Side-chain replacements in a minibinder against a Streptomyces DUF6924 protein

Our target was a DUF6924 domain-containing protein from Streptomyces, possibly just one domain of it. The site was largely helical, with adjoining loops, and mixed aromatic and aliphatic side chains with polar and acidic ones.

The target sequence: MEYDALIVRTDFGDEGAWEAVLRELHPEFRVLDRDGASTEEAWTAYRDDEDLSVVFLADRHTMTSPDRALLALNLGWEDTSTLDPTYYQDLVDHPEPRELRVMPGAVHSVHVNLQLANMDFAEFADEAATSPGGVVHPL

The starting minibinder, 68 residues long: MVNFNPEELEKIAEVRDELYKKFKDFANKFEYSKDGEIQELIRLAYLDFKRQVKEFVAEVMEERKRRQ

In silico complex, binder last:
């Protein structure tokens, strides 16, 4: 199981904002630089990694928003709209989201709980929906 | 959402990896099947894997409480 959250930095226009993100992150993380990469490019690049359930983008929104929320990408996401409802009614009716926003202080906990399969992406989305700003907050 | 100390994380990850391997071994036997009943059995096996992880996490958290 991969213990370090993978953060992909896609916006390089504000080093001060990035440094603020780094100060709020739990120390156990890795960073890859992909200046200008889109959400779709990042998702495509990492979705086949057998060791990762989630990747976190530090994008333009991260750098410009007060909550500095990173974009968590559900690497296990699948389009369930075409599944046979005889066997998959719940997935057709209640699809998992593809992405959600996570404050830097919550990144480690989201990563670890998903990697362990202790929580589902949808559970964090439900948490975000009832939280200020619609994002996942640190404990 | 739950935070784990390093000892707890290592214990849980070891159990998770063992359980996931059992699931993958089962699922790989039917890798090319598109039969709906078989796909549902694979889905149920995956859910059982998650349930077993959650049960072990609950045991670790209960032990944490006894130490406090």
């Amino acid at each position: 199981m991969e213990y370090d959250a993978l953060i992909v930095r896609t916006d390089f226009g504000d080093e001060g904002a990035w440094e603020a993100v780094l100060r709020e992150l739990h120390p156990e993380f890795r960073v890859l630089d992909r200046d200008g990469a889109s959400t779709e490019e990042a998702w495509t690049a990492y979705r086949d990694d057998e060791d990762l359930s989630v990747v976190f983008l530090a994008d333009r929104h991260t750098m410009t928003s007060p909550d500095r929320a990173l974009l968590a990408l559900n690497l296990g996401w699948e389009d369930t709209s075409t599944l046979d409802p005889t066997y998959y009614q719940d997935l057709v009716d209640h699809p998992e989201p593809r992405e959600l926003r996570v404050m830097p202080g919550a990144v480690h906990s989201v990563h670890v709980n998903l990697q362990l399969a202790n929580m589902d992406f949808a559970e964090f989305a439900d948490e975000a929906a009832t939280s200020p700003g619609g994002v996942v907050h640190p404990l | 959402m739950v935070n784990f100390n390093p000892e707890e994380l290592e214990k849980i990850a070891e159990v998770r990896d063992e359980l996931y391997k059992k699931f993958k071994d089962f699922a790989n036997k039917f890798e090319y099947s598109k039969d709906g009943e078989i796909q549902e059995l694979i889905r149920l096996a995956y859910l059982d894997f998650k349930r077993q992880v959650k049960e072990f996490v609950a045991e670790v958290m209960e032990e944490r409480k006894r130490r406090q």

Every gain, loss and neutral effect described here, like every structure, was a computational estimate and not a measurement.

At the outset, the binder's N-terminal loop lay against target S109, V112 and N113, and its first helix covered target L116. Its second helix ran from target Y87 and Y88 to the loop carrying target A117, N118 and D120. Each step was made on the best design so far.

Step 1. F49P, in the binder's second helix, was predicted to be very harmful. The phenylalanine had rested on target A117, and with proline no reliable binding pose emerged. Proline removed the aromatic ring and lacks the backbone NH a helix needs, so both packing and helix may have suffered.

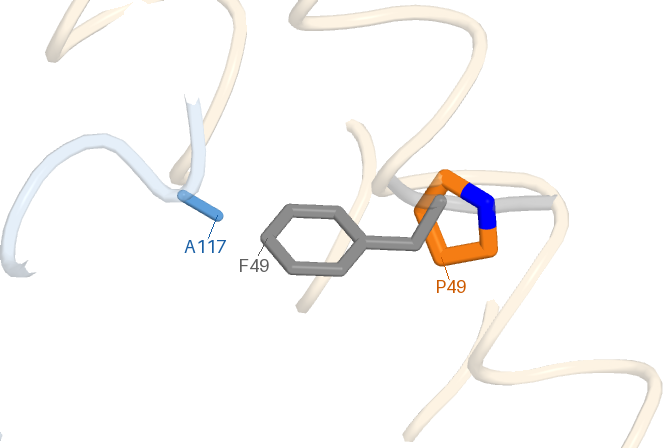
F49P beside target A117, with the old side chain in gray, the new one in orange and the target in blue. Here and below, any dashes link polar atoms that lie close in one sampled model; only those that persist from model to model count as bonds in the text.

Step 2. K50Y+V57L, also in the second helix, was predicted to do severe harm. Binder K50 had touched target A117 and formed a salt bridge with D120, while binder V57 had met target N118. The variant could not be placed with confidence. Losing the charge pair was a plausible cause, but neither replacement was tested alone.

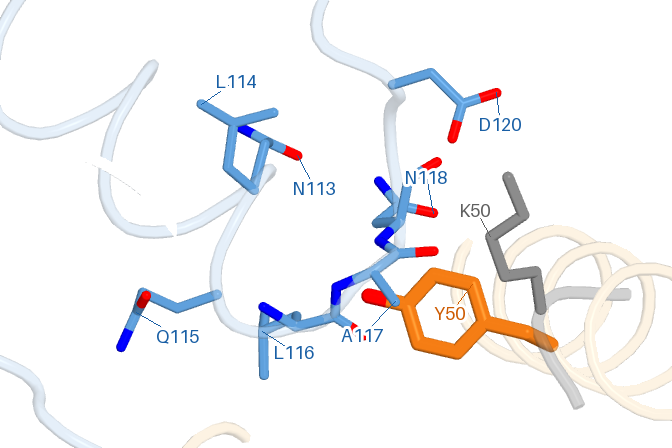
K50Y, overlaid on the earlier pose, with target N113 through N118 and D120.

Step 3. The prediction for F49I was strongly harmful. Isoleucine kept a hydrophobic side chain at the position that had faced target A117, yet the complex became uncertain. Hydrophobicity alone was apparently no substitute for the ring's size and shape.

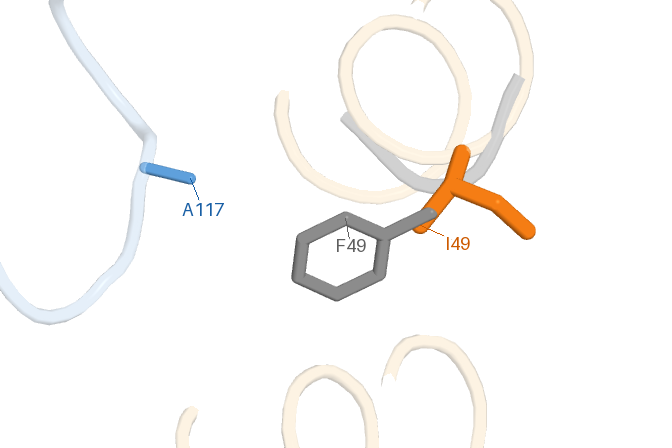
F49I next to target A117.

Step 4. F49D was likewise predicted to be very harmful. It put a charge where a nonpolar ring had met target A117, and no dependable pose remained. Taken together, proline, isoleucine and aspartate suggested that the ring mattered, whether for this contact or for the binder's own fold.

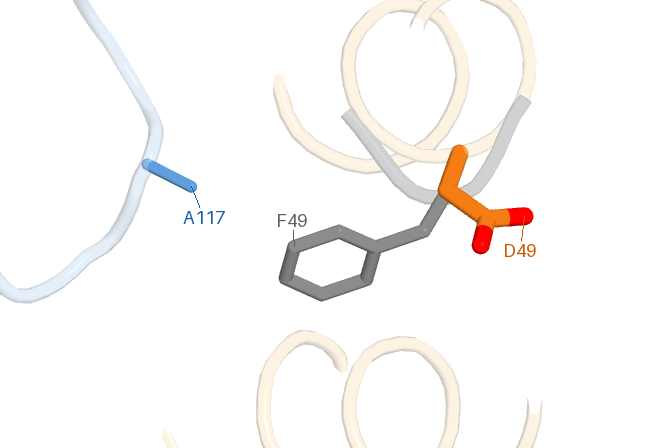
F49D with target A117.

Step 5. V2I, in the N-terminal loop, was predicted to be harmless, with no real change, and was not kept. Both residues hydrogen-bonded to target N113 through their backbone, which probably explained why an extra carbon mattered so little.

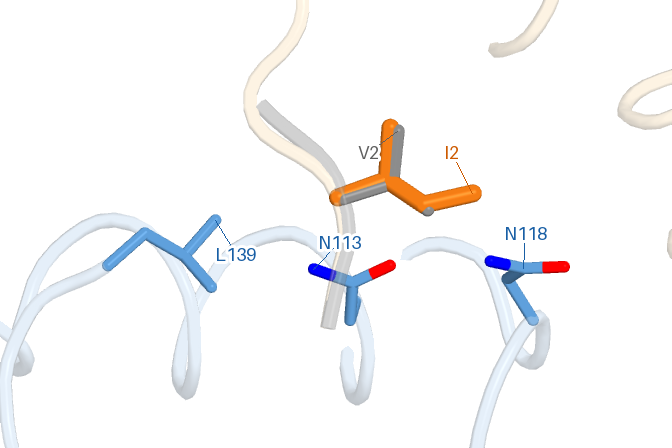
V2I among target N113, N118 and L139.

Step 6. In the first helix, I12T was predicted to be highly harmful. Isoleucine had lain against target L116, and the threonine variant had no trustworthy pose. A smaller, more polar side chain may have covered that leucine too poorly in this design.

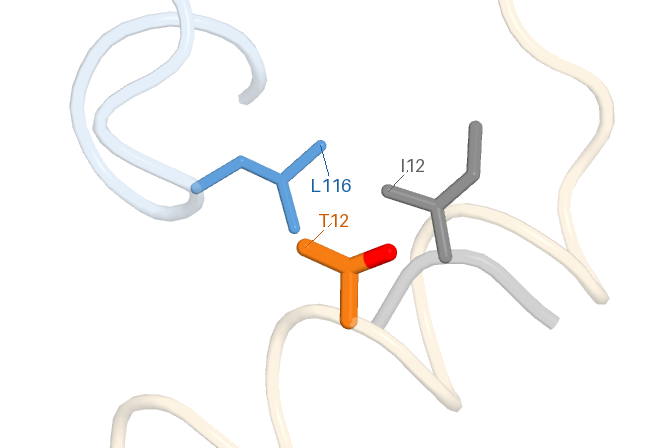
I12T beside target L116.

Step 7. Great harm was predicted for R16M, a turn further along. Arginine had leaned on target L116 and hydrogen-bonded to the backbone of target Q115; with methionine, the binder's placement was unresolved. Methionine offered a flexible nonpolar chain, so arginine's longer reach or charged tip may have been what was missing.

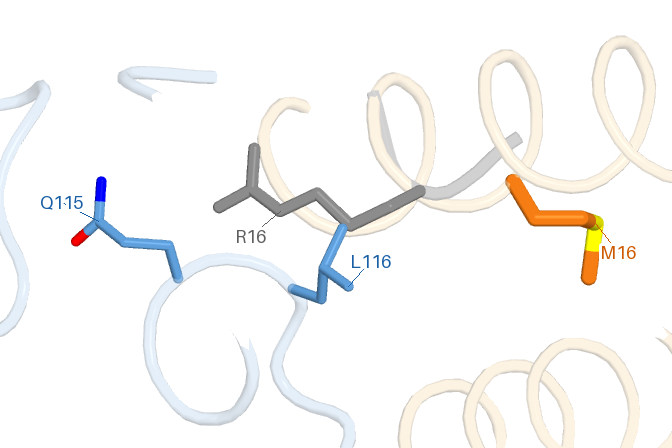
R16M, overlaid on the earlier pose, with target Q115 and L116.

Step 8. E37L, early in the second helix, was predicted to be harmless but neutral. Glutamate had only grazed target Y87, whereas leucine settled against it. The added contact brought no evident benefit, and the replacement was not retained.

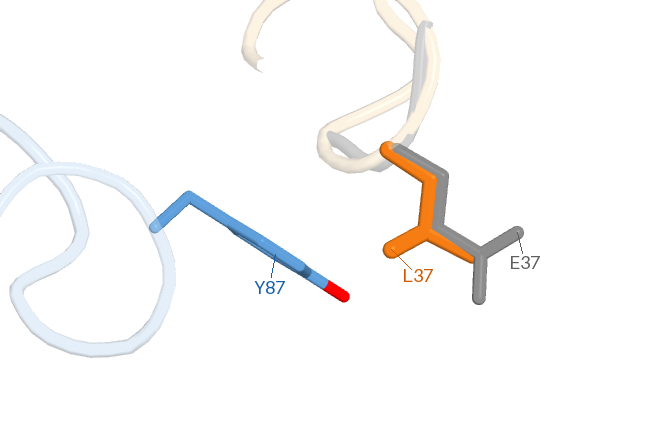
E37L near target Y87.

Step 9. A13S, in the first helix, also came out as harmless in the prediction, leaving things about level. Serine met target M1 and Y3 just as alanine had, suggesting that either small residue fitted. The starting sequence remained the best design so far.

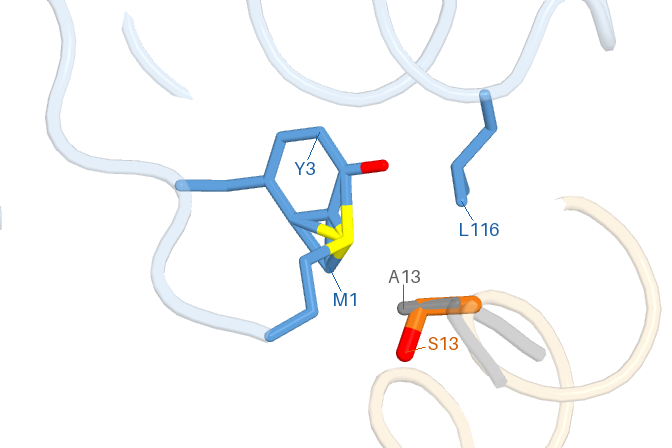
A13S with target M1, Y3 and L116.

Step 10. R16Q+E40Y, one replacement in each helix, was predicted to be very harmful. Binder R16 had engaged target Q115 and L116, and binder E40 had rested on target Y87. No convincing complex emerged, and this step alone could not say which replacement was responsible.

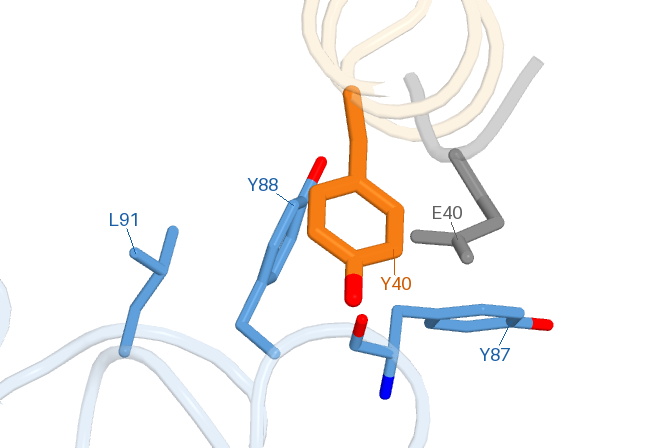
E40Y, overlaid on the earlier pose, with target Y87, Y88 and L91.

Step 11. E40Y by itself was predicted to be helpful, and it gave the new best design so far. Tyrosine kept the contact with target Y87, and binder R43 gained one with target L91. An aromatic ring probably suited this patch of tyrosines and leucine better than a carboxylate did. That pointed to R16Q as the source of harm in step 10.

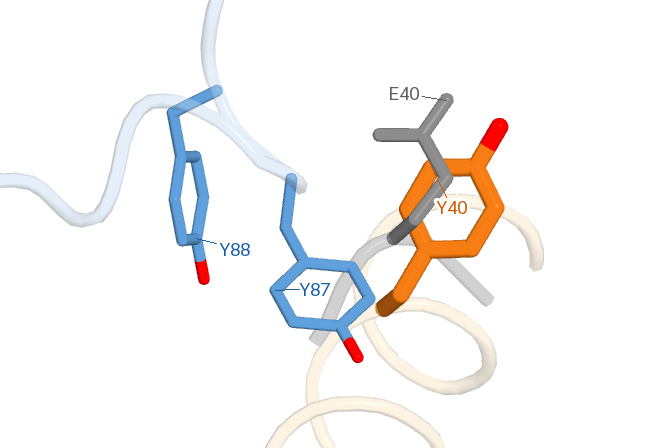
E40Y beside target Y87 and Y88.

Step 12. With E40Y in place, I12V was predicted to be severely harmful and was not kept. Isoleucine had touched target L116, and trimming a single carbon left no reliable pose. In this background, the packing seemed to need isoleucine's full length.

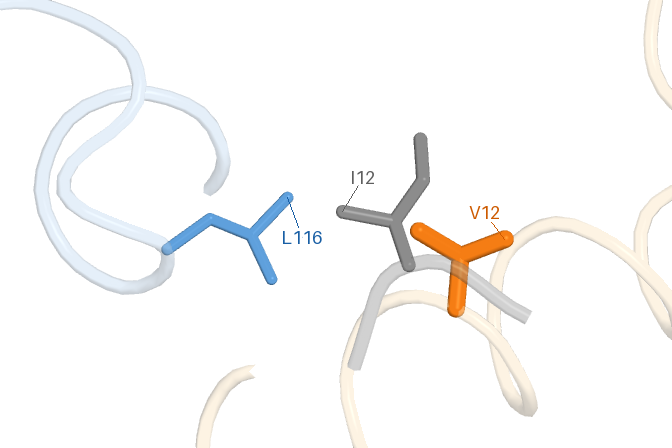
I12V, overlaid on the earlier pose, with target L116.

Step 13. F4R, in the N-terminal loop, was predicted to do great harm. Phenylalanine had covered target V112 and L116, and the arginine variant could not be confidently positioned. A flexible, charged side chain was presumably a poor match for those hydrophobic residues.

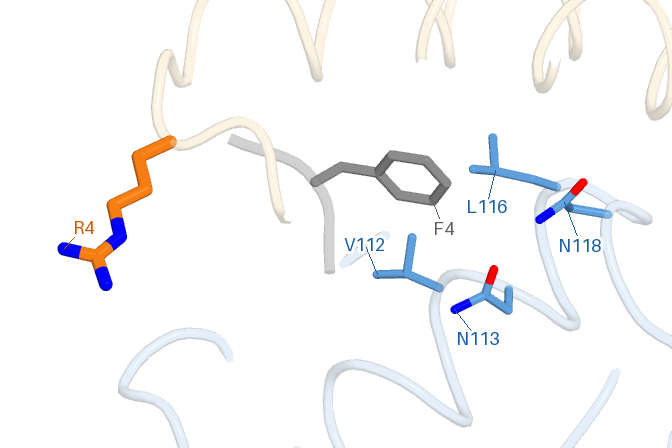
F4R, overlaid on the earlier pose, with target V112, N113, L116 and N118.

Step 14. The prediction for R43Y, in the second helix, was helpful, and the replacement was carried forward. Arginine had contacted target Y88 and L91 and formed a salt bridge with D90. Tyrosine kept the packing and gave up the bridge, so a ring on this patch seemed worth more than the charge pair. Elsewhere, binder Y40 reached target Y88, binder L9 reached target V112, and binder D17 hydrogen-bonded to the backbone of target M1, which binder R16 no longer touched.

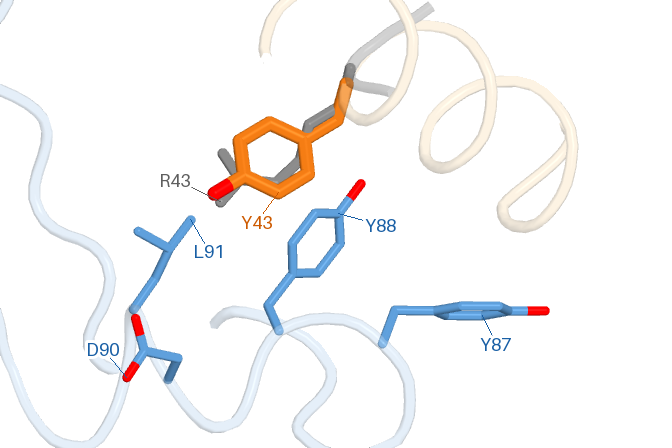
R43Y among target Y87, Y88, D90 and L91.

Step 15. I12V+Y32G was predicted to be helpful, and both replacements joined the best design so far. Valine met target L116 as isoleucine had. Binder position 32, in the loop between the helices, had no lasting target contact before or after. Binder R16 regained target M1, while binder M1 lost target V136 and P138, and binder L9 lost target V112. These contacts did not explain the gain. Glycine may have eased the turn between the helices, and either it or the earlier R43Y may have made valine tolerable after its failure in step 12, but Y32G was never tested alone.

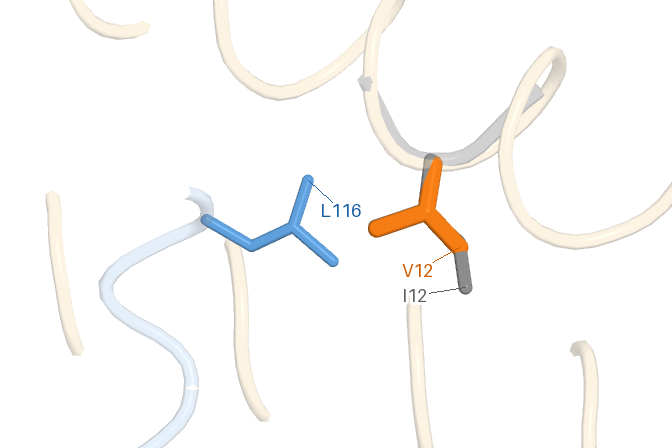
I12V next to target L116.

Step 16. V2F was predicted to be harmless, making little difference, and valine stayed. The backbone hydrogen bond to target N113 persisted, and the ring reached target M119. Binder M1 also recovered target V136 and P138, and binder V53 met target N118. As in step 8, more contact did not mean a better design.

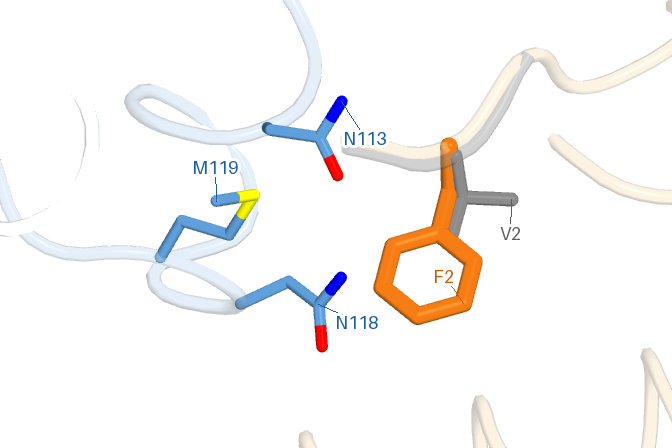
V2F with target N113, N118 and M119.

Step 17. Y43L was predicted to be harmful, though less drastically than the earlier losses. Tyrosine had spanned target Y88 and L91, whereas leucine reached only Y88. A new hydrogen bond from the backbone of binder Y40 to target Y88 did not make up the difference, so the ring's greater reach probably mattered.

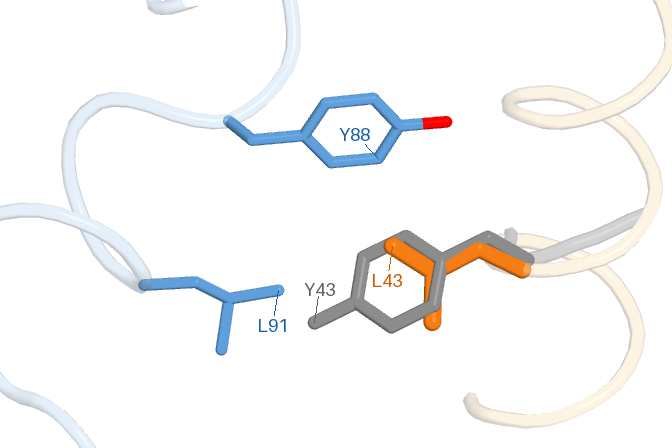
Y43L beside target Y88 and L91.

Step 18. R16L was predicted to be very harmful. By now arginine lay against target M1 and L116, and leucine left the pose uncertain. The hydrogen bond to target Q115 was already absent, so it could not be the whole reason arginine mattered. Length or positive charge better fitted the failures of methionine, glutamine and leucine alike.

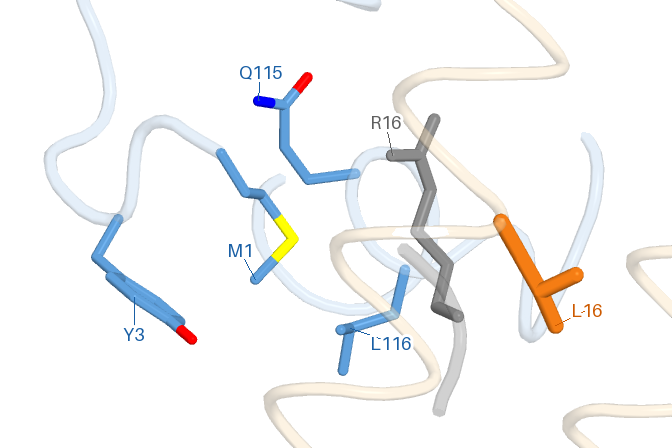
R16L among target M1, Y3, Q115 and L116.

The best design overall was the one from step 15, carrying I12V+Y32G+E40Y+R43Y. It was predicted to be far better than the start, with a confidently modelled interface.

Its sequence: MVNFNPEELEKVAEVRDELYKKFKDFANKFEGSKDGEIQYLIYLAYLDFKRQVKEFVAEVMEERKRRQ

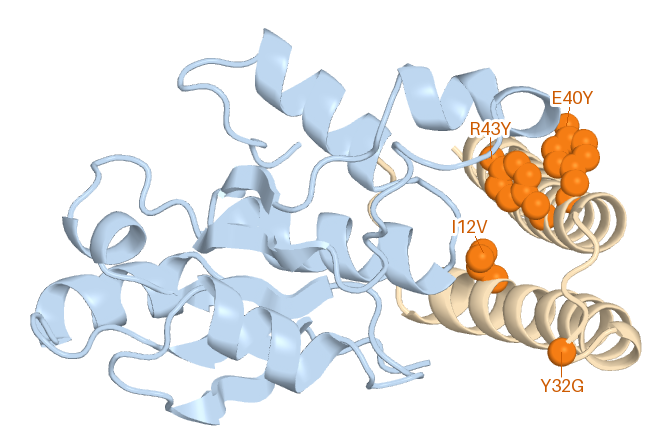
The whole final complex, with the target in pale blue, the binder in pale orange and the side chains that differ from the start as orange spheres.

So what did this target want from a binder? The predictions favored aromatic side chains over target Y87, Y88 and L91, supplied by tyrosines at binder positions 40 and 43. They also favored nonpolar cover around target L116, from binder F4, L9 and position 12, with the long arginine at 16 alongside. Isoleucine was the safer residue at 12, since valine succeeded only in the company of Y32G and R43Y.

Further along, the predictions favored phenylalanine at binder position 49, against target A117. The best design also kept binder K50 and K54 paired with target D120 and E123, and binder V57 against target N118, although their separate contributions were not isolated. Binder position 2, which hydrogen-bonded through its backbone, accepted larger hydrophobic residues, and positions 13 and 37 tolerated the replacements tried. The changes to avoid, by these predictions, were a charge in place of binder F4 or F49, proline or isoleucine at 49, threonine at 12, a shorter uncharged residue at 16, leucine at 43, and K50Y together with V57L.